Side-chain changes in a nanobody against a Sporosarcina DUF2507 domain-containing protein

The nanobody covered a patch of the Sporosarcina DUF2507 domain-containing protein where a largely hydrophobic loop ran into a helix bearing several glutamates. All complexes described here were modeled, and every binding outcome is a prediction rather than a measurement.

Target sequence: MAHDSTTEPTRFGYELLRDHVIPGILGKHEEDILYWAGKDIARKFPLYSIDEIPEFFKEAGWGKLVISSTGKEETDYLLTERIISPATRESVRLESGFLAQQYQIANGCLTECYGSRNEETGEMILQVRWDETYEIDN

Starting nanobody sequence: QVQLAESGGGLVQPGGSLRLSCSASGGISFITVMGWYRQAPGKQRELVASITFGEDSDTNYADSVKGRFTISRDNVEKRVYLEMNNLKPEDTAVYYCNAVRFSKDYWGQGTQVTVSS

The two are predicted to dock like this:
């Protein structure tokens, strides 16, 4: 199916959906539902190489994703350039669920992802953690 | 940039069979759909068959090819195949591989299929 790419969504349009419509619909269940929705999205957008994940974040309008550290059962990302209003303090559960599921699929191990904000810099950190002893048949 | 390589076209008699193949290369993560379109001289390009590349494999076929053509995929290698059976002269066209990544369409160069007695 051909796509018309001559018109791009606006920042306001993104904020309207992400910061107002979705939270209004999901209410108090927003965090848990978005985490699961992120995992569902990952299953619909198959990963071939982990180093292509930052391109997905850019294309999805989720921000600029850069590896900040790696370990045997962990990878931390720095997430910047997010489209958010300070008044809304938009959740990163959608992004976290996506990362968790992509890593779980790639590694075959139970994987979770946690978001936290560095209080000194204001930067968002996404911490991917997996357990090599807990294998998952995906 | 996604690049698509097609093969398998050719000349065949009515009632014959052909198998088209297409492989994707480049940045191929997050391709969600691949498929085949065809264009006969003087006509618009039309969908022949498509298949999704997510956890579930969903197929879609044009009415004119249902029961005769079968699309399949190799999810690991990001390849798609079109098995064309019981070919008819009206199937004569250039067949193009298509892939969708980030809501953008990518196209191969096309391969000619000619069904002639």
């Amino acid at each position: 199916m051909a796509h018309d790419s001559t018109t791009e969504p606006t920042r306001f349009g993104y904020e309207l959906l992400r910061d107002h419509v979705i939270p209004g619909i999901l209410g108090k269940h927003e965090e848990d539902i978005l985490y699961w929705a992120g995992k569902d999205i990952a299953r619909k957008f198959p990963l071939y190489s982990i180093d292509e994940i930052p391109e997905f974040f850019k294309e999805a309008g989720w921000g600029k994703l850069v590896i900040s550290s790696t370990g045997k059962e962990e990878t931390d990302y720095l997430l910047t350039e997010r489209i958010i209003s300070p008044a809304t303090r938009e959740s990163v559960r959608l992004e976290s669920g996506f990362l968790a599921q992509q890593y779980q699929i790639a590694n075959g191990c139970l994987t979770e992802c946690y978001g936290s904000r560095n209080e000194e810099t204001g930067e968002m950190i996404l911490q991917v953690r997996w357990d090599e002893t807990y294998e998952i048949d995906n | 940039q996604v690049q698509l390589a097609e093969s398998g076209g050719g000349l065949v008699q009515p009632g014959g069979s052909l198998r088209l193949s297409c492989s994707a290369s480049g940045g191929i993560s997050f391709i969600t759909v691949m498929g085949w379109y065809r264009q006969a001289p003087g006509k618009q390009r039309e969908l022949v068959a498509s298949i999704t590349f997510g956890e579930d494999s969903d197929t879609n076929y044009a009415d004119s090819v249902k029961g005769r053509f079968t699309i399949s995929r190799d999810n690991v290698e990001k390849r798609v195949y079109l098995e064309m059976n019981n070919l008819k002269p009206e199937d004569t066209a250039v067949y193009y591989c298509n892939a969708v990544r980030f809501s953008k369409d990518y196209w191969g160069q096309g391969t000619q299929v000619t069904v002639s007695s």

Residues are numbered sequentially along each chain, without an antibody numbering scheme. The target's loop ran from F45 to S49, just after the helical R43 and K44. The following helix presented acidic E52, E55 and E59 alongside nonpolar I53 and F56, with F98 nearby on another helix. The binder's CDR1 lay along the loop, its CDR3 faced the glutamates, and its own E55, in CDR2, formed a salt bridge and a backbone hydrogen bond with target R43. Each design was made from, and compared with, the best one so far, called the parent.

1. The first design combined S29V in CDR1 with F102N in CDR3. Binder S29 had rested against target L47, Y48 and E52, hydrogen-bonding to E52 and the backbone of Y48 and S49, while F102 had packed on target E55, F56 and E59. The pair was predicted to be strongly deleterious and was dropped. No reliable pose emerged. Valine lacks serine's hydroxyl and asparagine lacks the aromatic ring, so either loss could have been responsible.

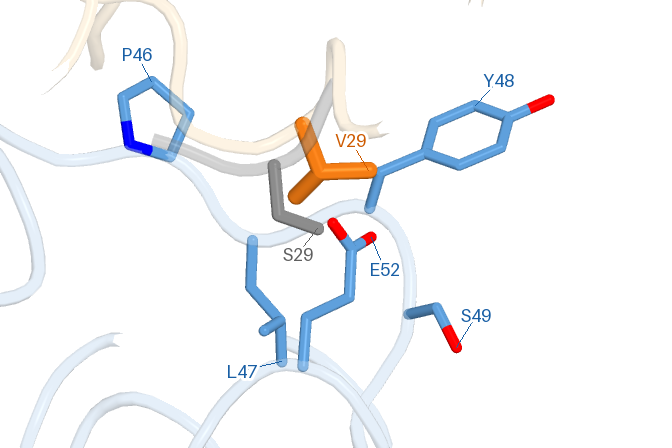
S29V, laid onto the parent's pose beside target P46 to S49 and E52, with the old side chain in gray, the new one in orange and target residues in blue. Dashes in these pictures mark polar contacts in a single prediction; the text follows the consensus of the predictions, so the two can differ.

2. F30G removed a CDR1 ring that had sat among target F45, P46, L47, E52, I53, F56 and F98, its backbone hydrogen-bonded to that of P46. This design came out far behind in the prediction, and the parent was retained. The binder could not be placed with confidence. Glycine probably left the hydrophobic pocket empty and loosened the loop, suggesting that the ring served as an anchor.

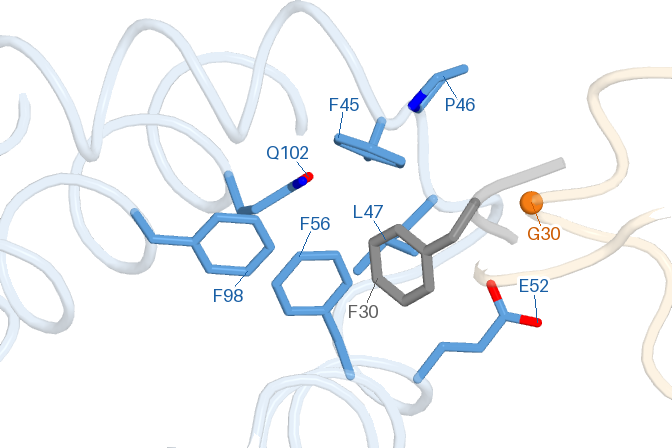
F30G with target F45, P46, L47, E52, F56, F98 and Q102.

3. F53Y in CDR2 was paired with D105Y in CDR3. Binder F53 had only grazed target P46, and D105 had made no lasting contact. The combination was predicted to be neutral and was not adopted. Y53 brushed target K44 and P46, and Y105 packed on target A2. That contact lay near the chain's end, where flexibility may have made it worth little.

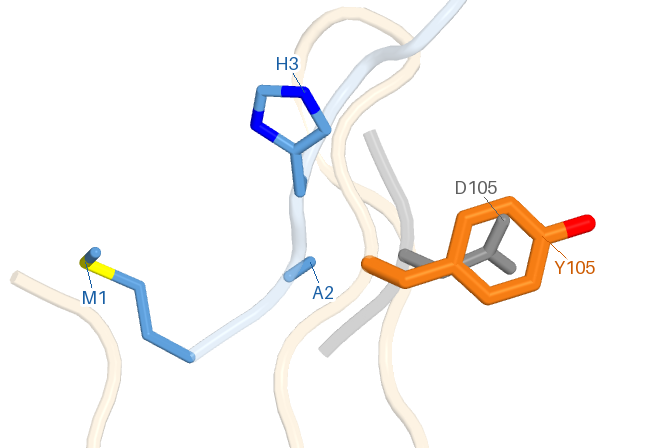
D105Y near target M1, A2 and H3.

4. The next design joined F30G to T32S, both in CDR1. Binder F30 had filled the pocket between the target's loop and helix, and T32 had leaned on target F45. A much weaker binder was expected, so neither change was kept. The model found no convincing arrangement of the complex. F30G alone had done the same, leaving the effect of T32S unknown.

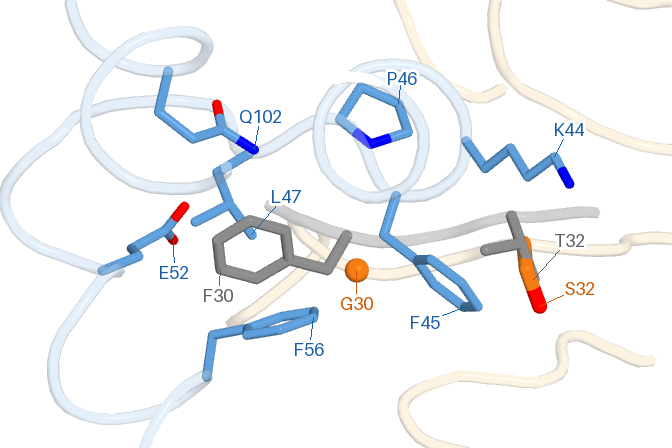
F30G and T32S with target K44 to L47, E52, F56 and Q102.

5. F30H put a smaller, polar ring in place of the one that had reached target L47, I53, F56 and F98. It came out behind in the prediction and was discarded. H30 packed only on target F45 and P46 and hydrogen-bonded to the P46 backbone. The pose shifted: binder S29 lost its bond to target S49 and its packing on E52, and binder T32 left target F45. Histidine was probably too polar to settle into the pocket.

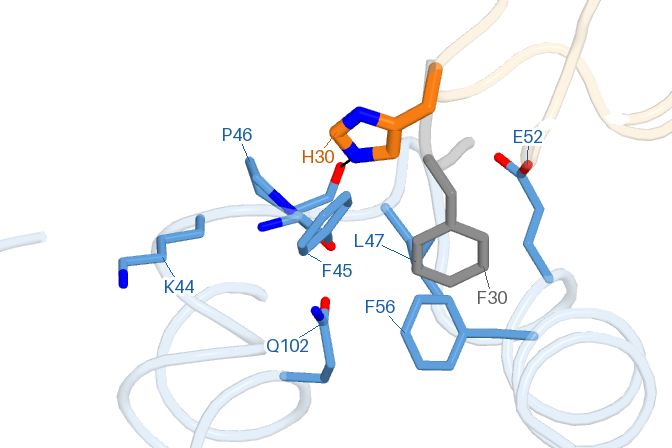
F30H with target K44 to L47, E52, F56 and Q102.

6. R101P replaced the CDR3 arginine that had formed salt bridges with target E52 and E55. The prediction put this design far behind the parent, which stayed in place. No dependable pose was obtained. Proline removed the positive charge facing the acidic helix and may also have distorted CDR3 by constraining its backbone.

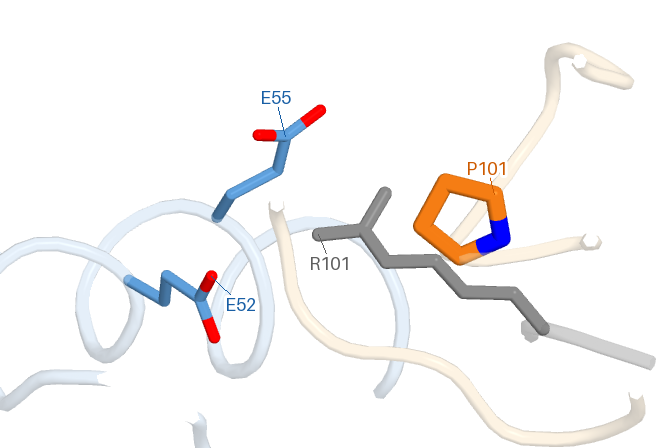
R101P opposite target E52 and E55.

7. R101K exchanged the same arginine, the partner of target E52 and E55, for lysine. The change was predicted to be beneficial, and this design became the parent. K101 kept the salt bridges to those glutamates. Its compact ammonium group may have fitted between them more easily than a broad guanidinium, although the contacts themselves did not explain the gain.

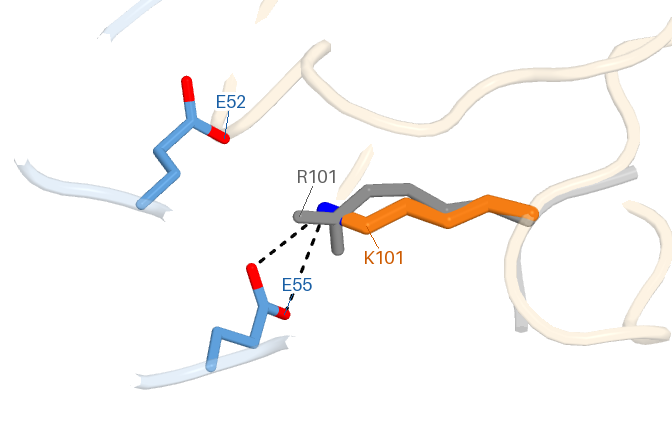
R101K opposite target E52 and E55.

8. S29K introduced a long, charged side chain where the binder's serine had hydrogen-bonded to target E52 and the backbone of Y48 and S49. It was expected to be a far weaker binder and was set aside. The complex could not be modeled confidently. Although lysine might seem to suit a nearby glutamate, the site probably required a small side chain able to bond to the loop at close range.

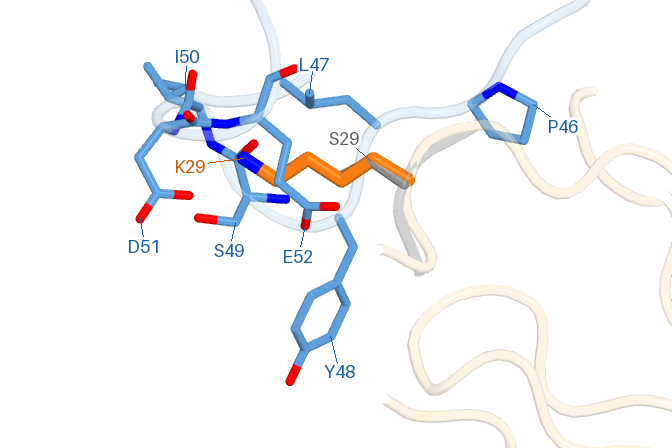
S29K, laid onto the parent's pose, with target P46 to E52.

9. S29Y and T32D were made together in CDR1, where S29 had nestled against target L47, Y48 and E52 and T32 had touched target F45. The prediction was strongly deleterious, and the parent was unchanged. Again there was no trustworthy pose. Tyrosine may have been too bulky for the serine's site, and aspartate brought a charge next to an aromatic ring, but their effects could not be separated.

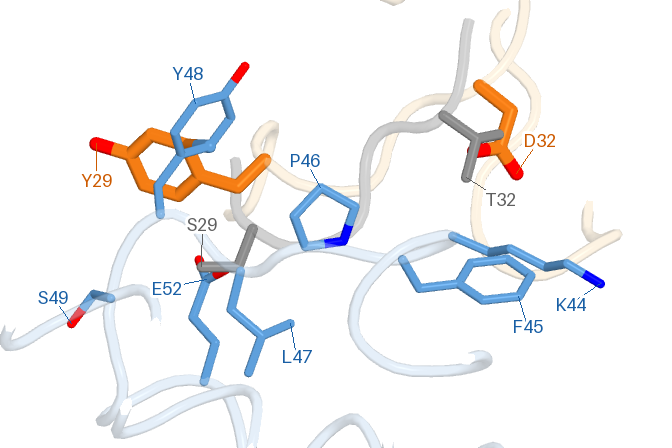
S29Y and T32D with target K44 to S49 and E52.

10. F53M substituted a flexible side chain for the CDR2 ring, which in the parent had lightly touched target K44 and P46. This design came out ahead in the prediction and became the parent, carrying K101 and M53. The methionine only skimmed target P46, so added contact did not account for the result. A slimmer residue may simply have been easier to accommodate at the interface's edge.

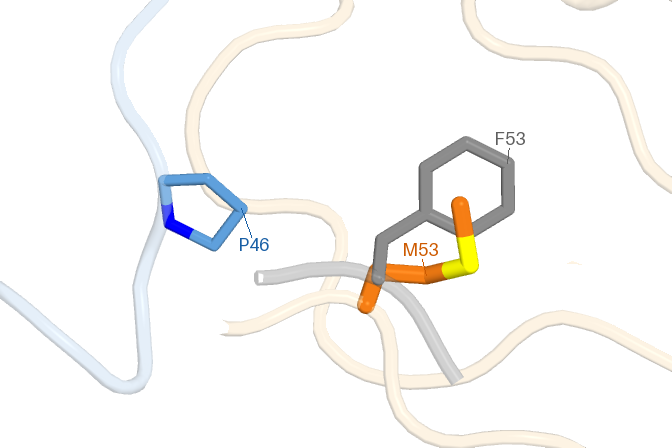
F53M beside target P46.

11. I28T placed a smaller, polar residue at the CDR1 position where isoleucine had packed on target Y48. The change was predicted to be neutral and was not carried forward. T28 made only glancing contact with target Y48 and E52, and binder S29 no longer packed on Y48. Close packing on this tyrosine apparently contributed little.

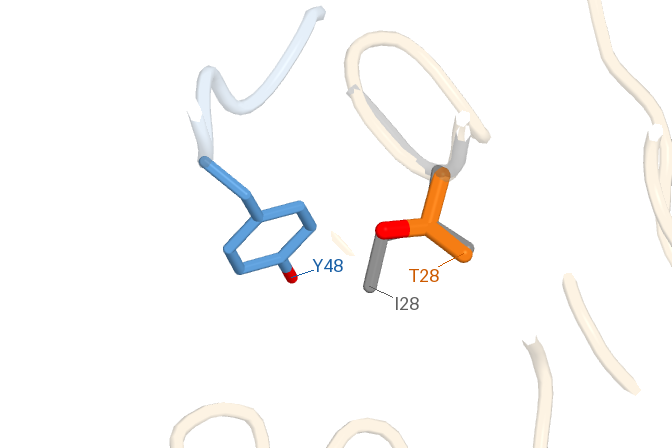
I28T beside target Y48.

12. I28S trimmed the same isoleucine, which lay against target Y48, still further. The design came out level with the parent in the prediction, so I28 remained. Like threonine, the serine merely brushed target Y48 and E52, and the packing of binder S29 on Y48 was lost. Position 28 thus seemed tolerant of small side chains, unlike the more demanding positions 29 and 30.

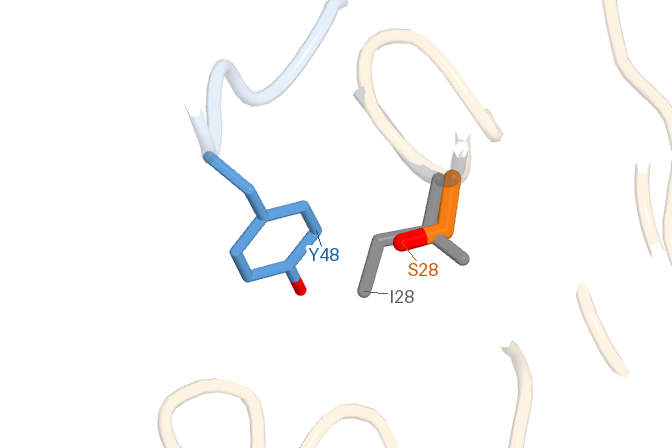
I28S beside target Y48.

13. K101N put a short, uncharged amide in place of the binder lysine that had bridged target E52 and E55. A far weaker binder was expected, and the lysine was retained. The model gave no credible placement. Since arginine and lysine had supported a pose while proline and asparagine had not, the likely requirement was a positive charge with enough reach to meet the glutamates.

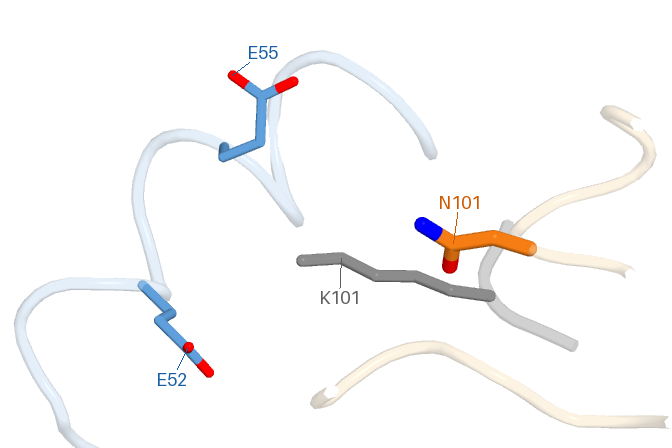
K101N opposite target E52 and E55.

14. I28V and T32N were combined in CDR1, where I28 had rested on target Y48 and T32 on target F45. Together they were predicted to be beneficial, and both passed into the new parent. V28 and N32 packed on the same respective partners, while binder S29 lost its packing on Y48. These contacts offered no clear reason for the gain, and neither change was tested alone.

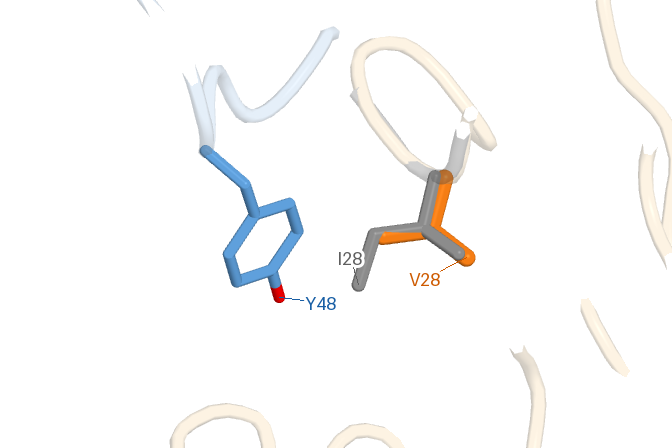
I28V beside target Y48.

15. F30Y added a hydroxyl to the binder ring that had packed on target F45, L47, E52, I53, F56 and F98. The design was expected to be a weaker binder and was not kept. Y30 preserved the backbone bond with target P46 and gained a hydrogen bond to the E52 backbone, but no longer reached I53 or F98. Binder S29 also lost its bond to target S49, and binder K101 its salt bridge to E52. As with histidine, a polar group seemed to keep the ring from seating fully.

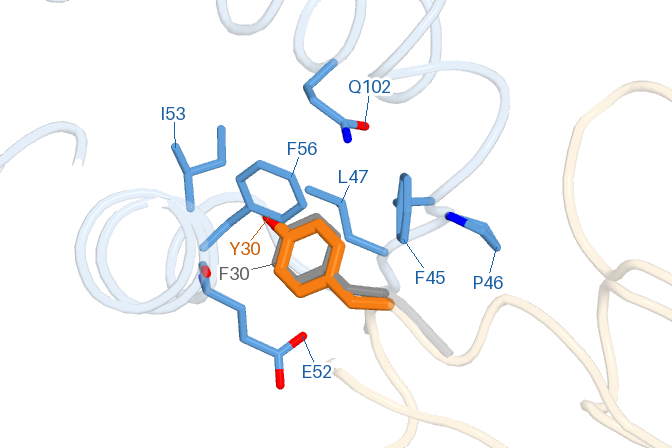
F30Y with target F45 to L47, E52, I53, F56 and Q102.

16. S57P changed a CDR2 serine that had made no persistent contact with the target. Its predicted effect was neutral, and the parent was kept. P57 likewise stayed clear of the target, although binder M53 now packed on target P46. Any stiffening of CDR2 by proline apparently mattered little.

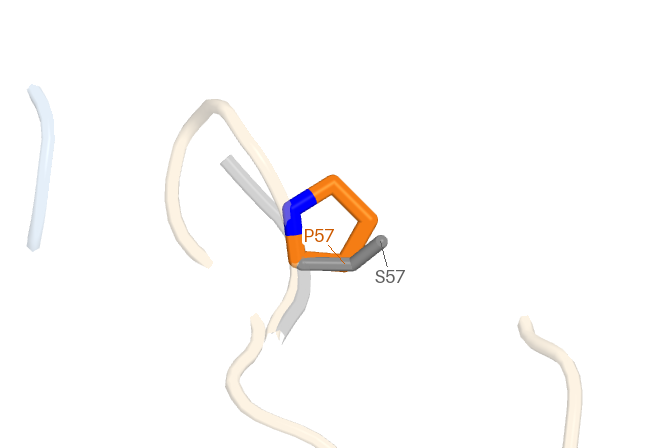
S57P, with no target residue close enough to be drawn.

The best design overall was design 14, carrying I28V, T32N, F53M and R101K. It had a confidently modeled interface and was predicted to be a much stronger binder than the starting nanobody.

Final nanobody sequence: QVQLAESGGGLVQPGGSLRLSCSASGGVSFINVMGWYRQAPGKQRELVASITMGEDSDTNYADSVKGRFTISRDNVEKRVYLEMNNLKPEDTAVYYCNAVKFSKDYWGQGTQVTVSS

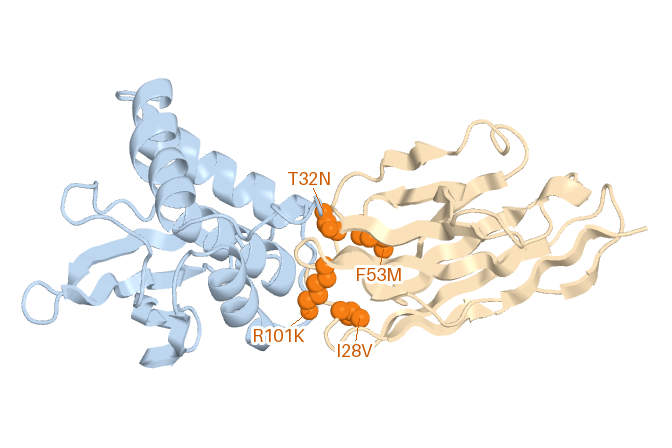
The whole final complex, with the target in pale blue, the binder in pale orange and the side chains that differ from the start as orange spheres.

The predictions favored a binder that met this target chiefly through positions 29, 30 and 101. Position 30 called for phenylalanine, filling the pocket lined by target F45, L47, I53, F56 and F98. Position 29 suited a small serine bonded to target E52 and the loop backbone. Position 101 needed a long, positive side chain facing target E52 and E55, with lysine preferred to arginine. Binder F102 on the acidic helix, binder E55 against target R43, and framework N75 and K78 against target Y48 also formed part of the final interface, though none was varied alone.

There was more freedom at the margins, where the predictions tolerated small polar residues at binder position 28, preferred methionine to phenylalanine at 53, and favored V28 with N32 as a pair. They argued against emptying the pocket or putting a polar ring in it, enlarging the residue at 29, and removing the charge at 101.